# Reading a nanobody interface on the YpjF toxin

A methionine juts from a helix of YpjF, a toxin protein from Enterobacterales, and the starting nanobody surrounds it with leucine and aromatic side chains.

Target sequence: MDTTAIREYQKIAAFLLEKHFGLTLNDTNLHDDAVVQALVELNVPVFEAINQLVEKYHLDRIDQNAWSPRSPLLTASHFMVAVLETVPENVQLVRSDETGDRPNQH

Starting binder: QLQLVESGGGLVQAGGSLRLSCTASGSTYLSGWFRQGPGKEREFVAYIYSNGNRGYYADSVKGRFTISRDNAKNTLYLQMNSLKSEDTAVYYCAAVYYLDGELYSVWGKGTRVTVSS

This is the structural model for those sequences.
Amino acid sequence: MDTTAIREYQKIAAFLLEKHFGLTLNDTNLHDDAVVQALVELNVPVFEAINQLVEKYHLDRIDQNAWSPRSPLLTASHFMVAVLETVPENVQLVRSDETGDRPNQH
Amino acid sequence: QLQLVESGGGLVQAGGSLRLSCTASGSTYLSGWFRQGPGKEREFVAYIYSNGNRGYYADSVKGRFTISRDNAKNTLYLQMNSLKSEDTAVYYCAAVYYLDGELYSVWGKGTRVTVSS
């Protein structure tokens, strides 16, 4: 069992569940390490795993206008936003010299 | 620290094709392409896992763009076909990689693609 891969999967899933559906990881079977291990081994993307829950439980988005007909399903774009919001950027390449800005730490 | 260098950008006529490359200085967990058009926010284009063959795409590019990689060369590719004026943008390579058991992201400097009539 690769606990690092499981924890990263769960971190991204938690972000997407909270942002788009108002759910926590613990509200779903994605809190279960064994379930997530199987998804990681099958290379199931986080957004596809969540879409299975959306379809099974008829989940509604909390971030859509109720008057606009839109799919409740997540896309690869939503996944990549979640990655960028949850994974720190290596910011040591940020310029710090022209305005007195501080060097970024990592 | 992981570094990314993009190449292959240029001027191309609408309907044409172009292939972008992004060479990484080391191994990645996943990598992809983003783009920023004039006056627009940066948007997702495509990504692929380093251990998988399946690409994932924004709806606006599905069927026209193909992401791929060569792990022996640490190089990511974006084959862009049937280019449209709305594909004009600076294209950025991005990657996620492990450092000491933690994931980090990194961005390239970008390569300019101009689709003209």

That methionine is target M80, met by binder L30, F34, F44 and Y47. Beyond the helix, the target loop from V87 to N90 runs alongside the end of the binder's CDR3, its third hypervariable loop. Numbering is sequential along each chain, and residues belong to the binder unless marked as the target's.

Nothing here is measured in a lab: a model predicts each structure and scores its interface to judge each effect. Every trial modifies the reference, the best design so far.

## The rim and the CDR3 strand

Trial 1: What does G52S do?

Result: The score is essentially unchanged, and the reference stays. Neither glycine nor serine makes lasting contact with the target, so the added hydroxyl appears to have no partner there.

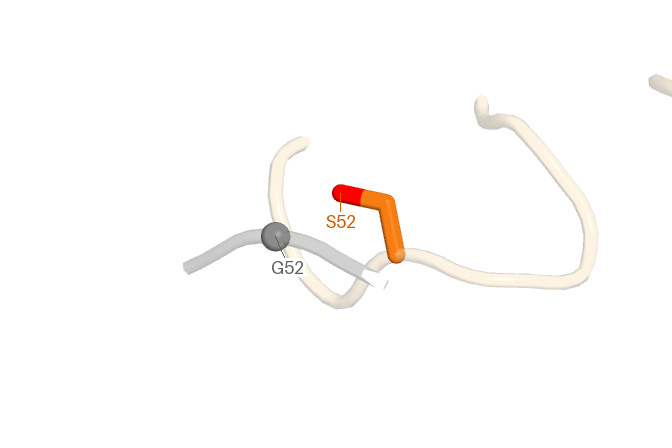
G52S, with no target residue near enough to draw; close-ups show old side chains in gray, new ones in orange and target residues in blue. Only one of the repeated predictions is pictured each time, with dashes for its possible hydrogen bonds; only those that persist from model to model count as bonds in the text.

Trial 2: How does Y104L fare?

Result: It is level by the score and is not kept. Tyrosine rests against target P88, while leucine touches both P88 and N90. An aromatic ring seems unnecessary for covering this proline.

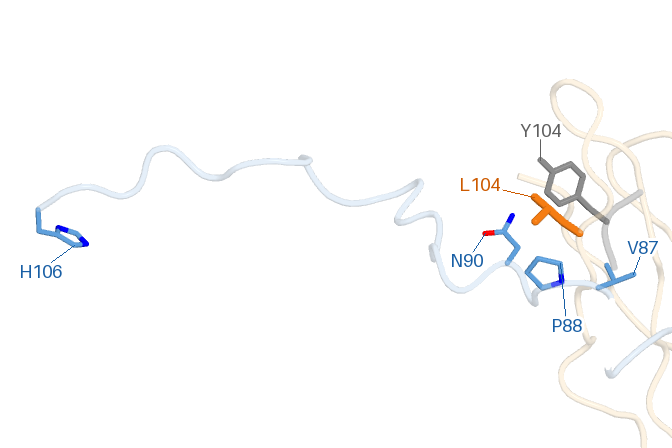
Y104L beside target V87, P88 and N90.

Trial 3: What follows from L103Y, Y104T and S105N together?

Result: The variant is a far poorer predicted binder. In the reference, L103 touches target E8 and V87, Y104 covers target P88, and S105 forms backbone hydrogen bonds with target P88 and N90. The variant cannot be placed reliably, and no single swap can be blamed.

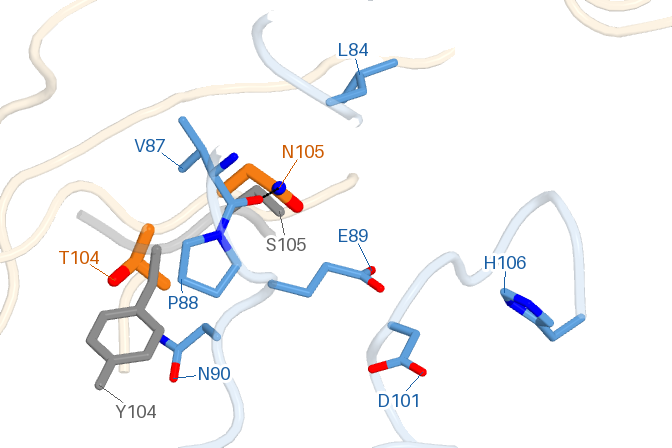
S105N and Y104T near target L84 and V87 to N90.

## The flanks of the central helix

Trial 4: What is the effect of Y56L?

Result: This swap is inferior by the score. Y56 lies against target P45 and F47, and with leucine the binding arrangement is uncertain. A flat ring probably suits proline and phenylalanine better than a shorter, branched chain does.

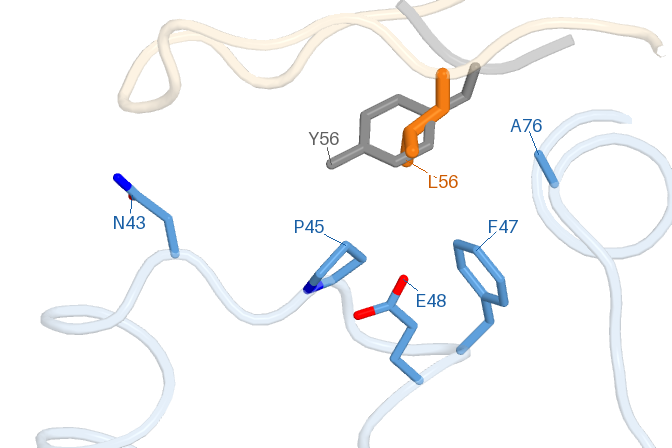
Y56L with target P45, F47, E48 and A76.

Trial 5: How does L103V compare?

Result: Valine makes a poorer predicted binder. Leucine spans target E8 and V87, whereas the variant has no dependable placement. Valine is one carbon shorter and branches beside the backbone, so it may fit this space less well.

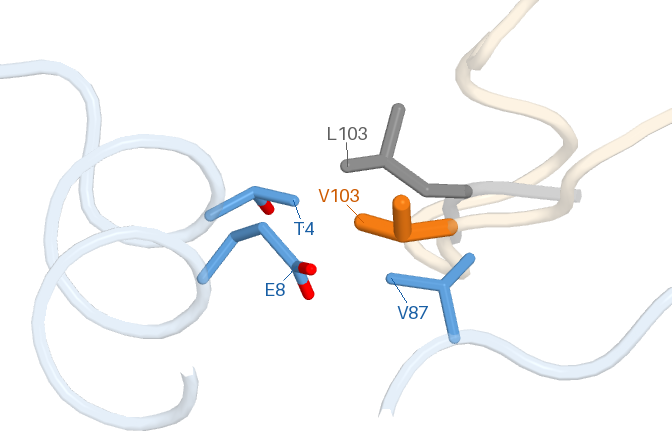
L103V with target T4, E8 and V87.

## Along the target loop

Trial 6: What happens with V96A, L103H and Y104W?

Result: By the score, the combination is far inferior. V96 only grazes target V83 and V87, while L103 and Y104 sit against the target loop. The new contacts are uncertain. Losing L103 is a plausible cause, given trial 5, but is not isolated here.

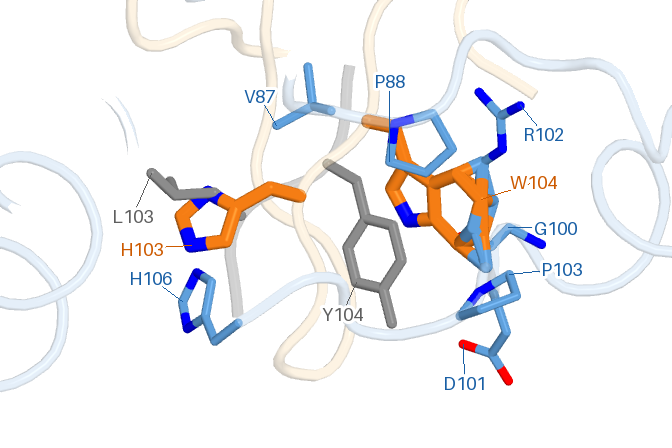
Y104W and L103H with target residues including V87 and P88.

Trial 7: What do R54G, G55A and S105K do together?

Result: They roughly tie with the reference and are not adopted. Glycine gives up the salt bridge from R54 to target E48, and position 55 has no stable contact either way. Lysine adds packing against target L84, V87, P88 and E89, so gains and losses may cancel.

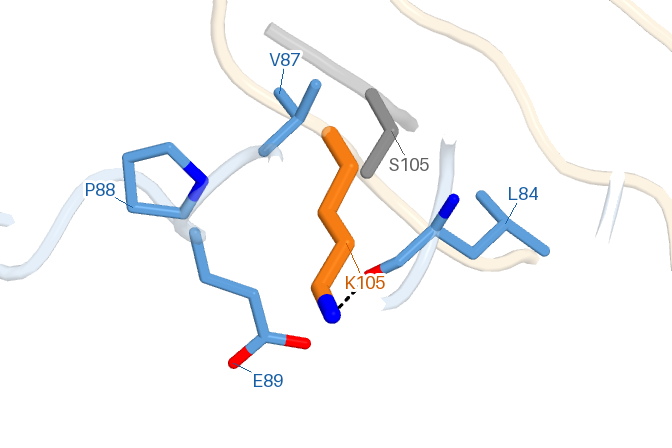
S105K with target L84, V87, P88 and E89.

Trial 8: What does S105K do alone?

Result: It gives a better predicted binder, which becomes the reference. Serine pairs through its backbone with target P88 and N90. Lysine keeps the P88 pairing, lies along target L84, V87, P88 and E89, and hydrogen-bonds to the backbones of L84 and V87.

Its long chain and positive tip plausibly suit the carbonyls exposed where the helix ends, near an acidic side chain. The comparison also suggests that R54G, G55A or both carry a cost in trial 7.

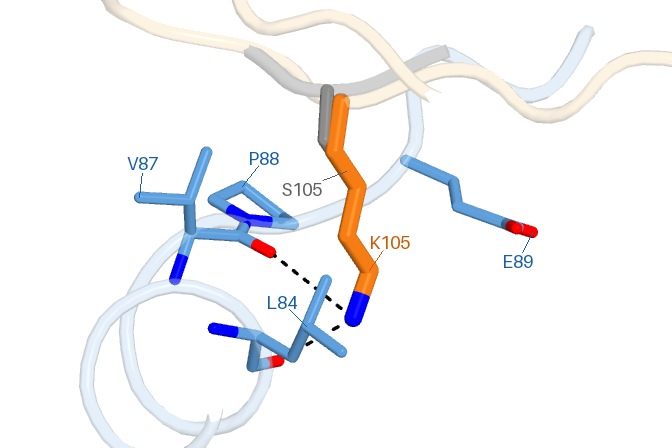
S105K beside target L84 and V87 to E89.

Trial 9: How do R54Y, L103Y and Y104H fare?

Result: This set is far inferior by the score. It replaces the salt-bridge partner of target E48 and the side chains touching target E8, P88 and N90. No trustworthy arrangement emerges, so the swaps' shares of the loss are unknown.

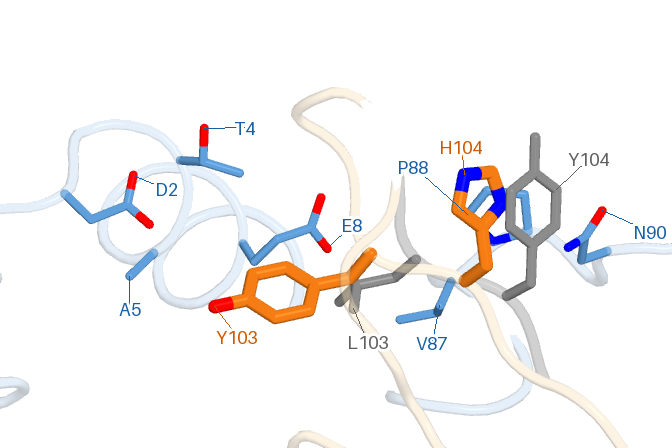
Y104H and L103Y near target T4, E8, V87, P88 and N90.

Trial 10: What comes of L30I, L99S and Y104G?

Result: The design is a poorer predicted binder. Position 30 keeps target F79 but loses M80, position 99 loses a faint touch on target N90, and G104 only brushes the loop that tyrosine covers. A few contacts form elsewhere, apparently without compensating. Glycine may both remove packing and loosen the strand.

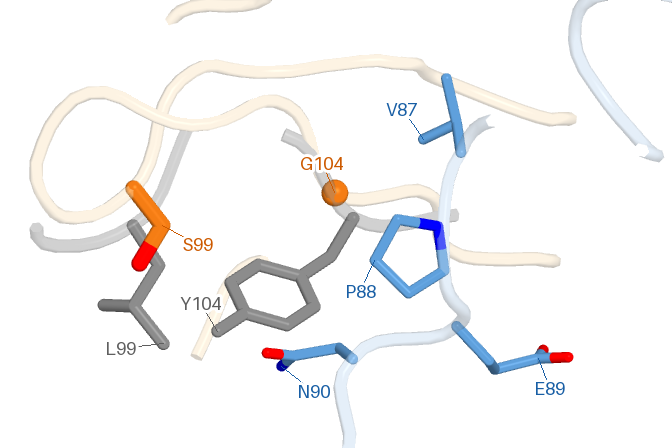
Y104G and L99S beside target V87 to N90.

Trial 11: What is the effect of K105I?

Result: Isoleucine is far inferior by the score. Lysine bonds to the backbone of target L84 and V87, while the variant cannot be positioned with confidence. Isoleucine's side chain cannot donate a hydrogen bond, which suggests that nonpolar bulk is no substitute here.

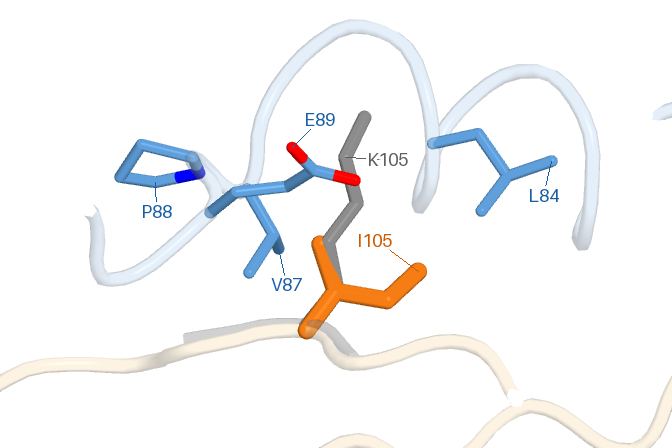
K105I laid onto the earlier design's pose, with target L84, V87, P88 and E89.

## The first helix and the central patch

Trial 12: What happens with G55A, Y98D and E102L?

Result: A far poorer predicted binder emerges. Of the three original residues, only Y98 has a steady contact, with target T4, and the variant's placement is uncertain. Aspartate might lose that packing and be repelled by nearby target E8, but it is not tested alone.

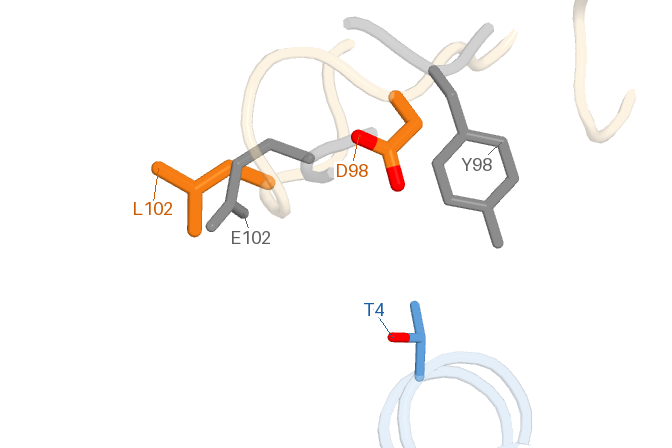
Y98D and E102L with target T4.

Trial 13: How does L30I fare alone?

Result: The score barely moves, and L30 stays. Both isomers contact target F79 and M80, so this oily patch seems to accept either shape. That points toward Y104G or L99S as the source of the loss in trial 10.

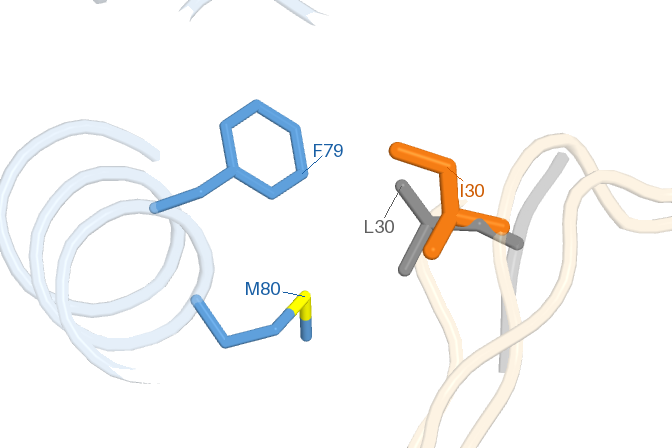
L30I against target F79 and M80.

Trial 14: What follows from Y29K, Y49R and G52S?

Result: The trio is superior by the score, and all three swaps enter the reference. Y29 has no steady partner, but K29 forms a salt bridge with target E8, and Y98 now packs against and hydrogen-bonds to that glutamate too. Position 49 trades a glancing contact with target F79 for one with N43, while position 52 remains unengaged. The new charge pair is the likeliest explanation, though the swaps arrive together.

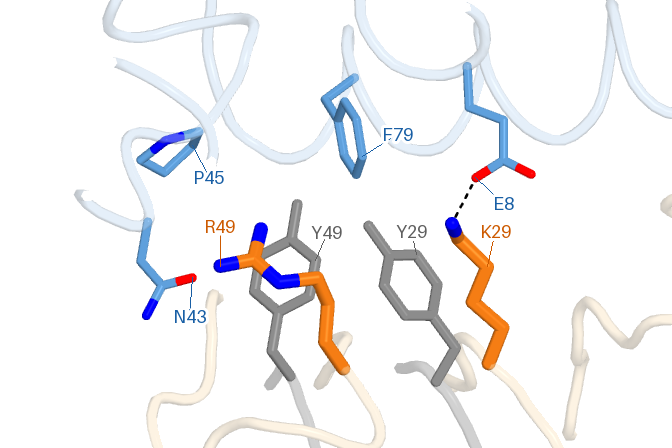
Y49R and Y29K with target E8, N43, P45 and F79.

## Across the helices and the loop

Trial 15: What does K105H do?

Result: Histidine makes a far poorer predicted binder. Like lysine, it touches target L84, V87, P88 and E89, but it bonds to the backbone of V87, P88 and N90, losing the bond to L84. These contacts do not explain so large a drop. Histidine's shorter reach and mostly neutral state may contribute.

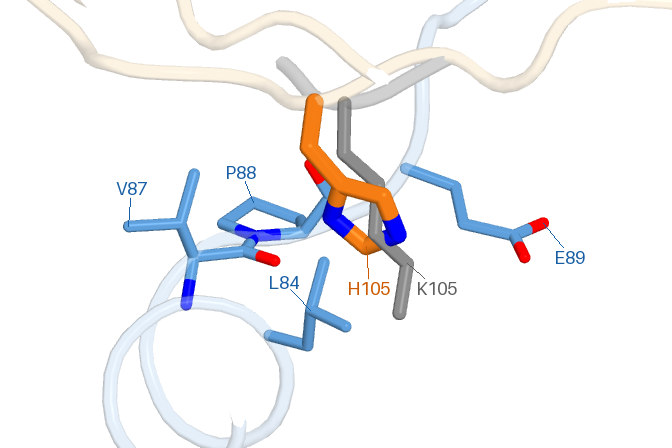
K105H with target L84, V87, P88 and E89.

Trial 16: How do Y47I, V96L and Y104L compare?

Result: Together they are far inferior by the score. In the reference, Y47 covers target A76, F79 and M80, V96 skims target V83 and V87, and Y104 lines the target loop. The variant's contacts cannot be read reliably. Since Y104L is neutral in trial 2, suspicion falls on the other two swaps.

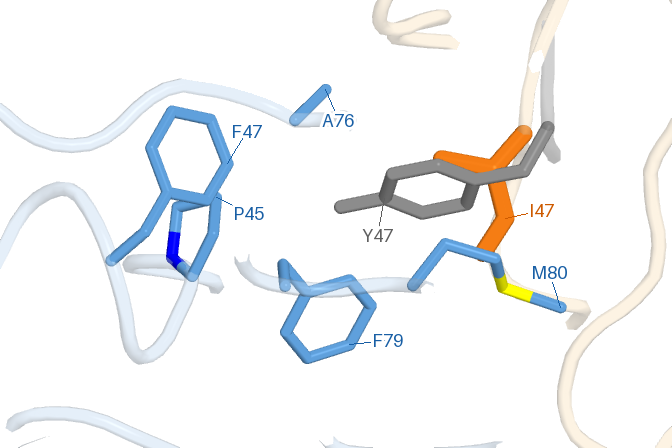
Y47I with target P45, F47, A76, F79 and M80.

Trial 17: What comes of K29Y, N53G and L99Y?

Result: The score rates this design inferior. Restoring tyrosine at 29 removes the salt bridge to target E8, and Y98 loses its hold on that residue as well. Position 53 still has no steady contact, and 99 still only grazes target N90. This supports a role for K29 without isolating it.

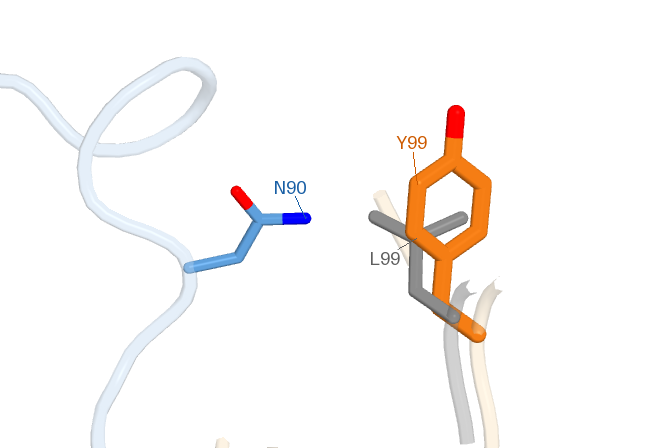
L99Y beside target N90.

Trial 18: What is the effect of Y47W?

Result: The swap yields a far poorer predicted binder. Tryptophan keeps the contacts with target F79 and M80 and exchanges packing on target A76 for a hydrogen bond to its backbone. Nothing there clearly accounts for the loss, though the larger ring may sit awkwardly at the center of the interface.

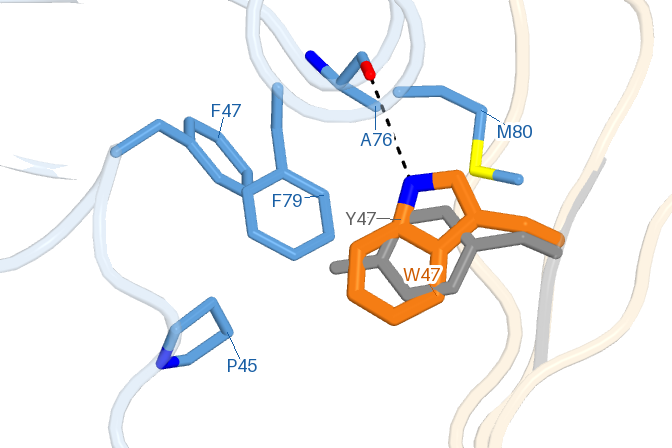
Y47W with target P45, F47, A76, F79 and M80.

Trial 19: How does K105Q fare?

Result: Glutamine is far inferior by the score. It still bonds to the backbone of target L84 and adds bonds to V87 and N90, but lacks lysine's charge and its packing on target V87 and P88. Hydrogen bonds alone seem insufficient. Charge is unlikely to be the whole story either, since neutral serine trails lysine by less in an earlier background.

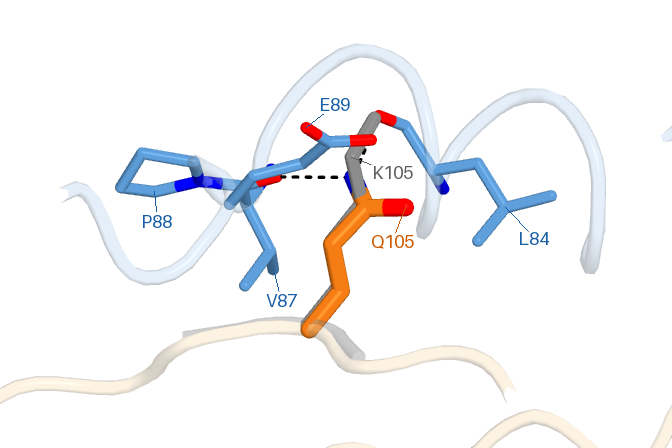
K105Q with target L84, V87, P88 and E89.

## What this target wants from a binder

The best design is the reference from trial 14, carrying Y29K, Y49R, G52S and S105K. It is a far better predicted binder than the starting nanobody, and its modelled interface is moderately confident.

Final binder: QLQLVESGGGLVQAGGSLRLSCTASGSTKLSGWFRQGPGKEREFVAYIRSNSNRGYYADSVKGRFTISRDNAKNTLYLQMNSLKSEDTAVYYCAAVYYLDGELYKVWGKGTRVTVSS

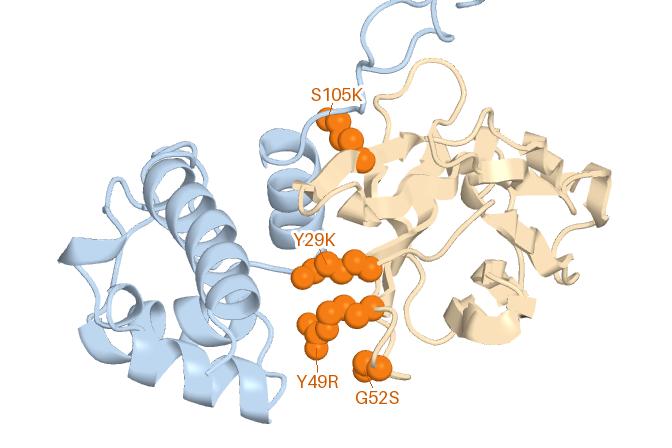
The final complex, with the target in pale blue, the binder in pale orange and side chains that differ from the start as orange spheres.

The predictions favor a nonpolar cover over target A76, F79, M80 and L84. Leucine or isoleucine serves at binder position 30, and tyrosine is strongly preferred to tryptophan at 47. F34, F44 and W107 complete the cover but are never varied. Beside it, Y56 suits target P45 and F47 better than leucine does.

Around this core, they favor positive side chains facing the target's acidic groups and backbone carbonyls. The clearest case is K105, where the target helix gives way to the loop. K29 opposite target E8, accompanied by Y98, and R54 opposite target E48 also look useful, although that evidence comes from combined swaps. Along CDR3, leucine is preferred at 103, while 104 accepts tyrosine or leucine against target P88.

The predictions argue against isoleucine, histidine or glutamine at 105, tryptophan at 47, and shortening Y56 or L103. They also give reason to be wary of aspartate at 98 and glycine at 104, each seen only alongside other swaps.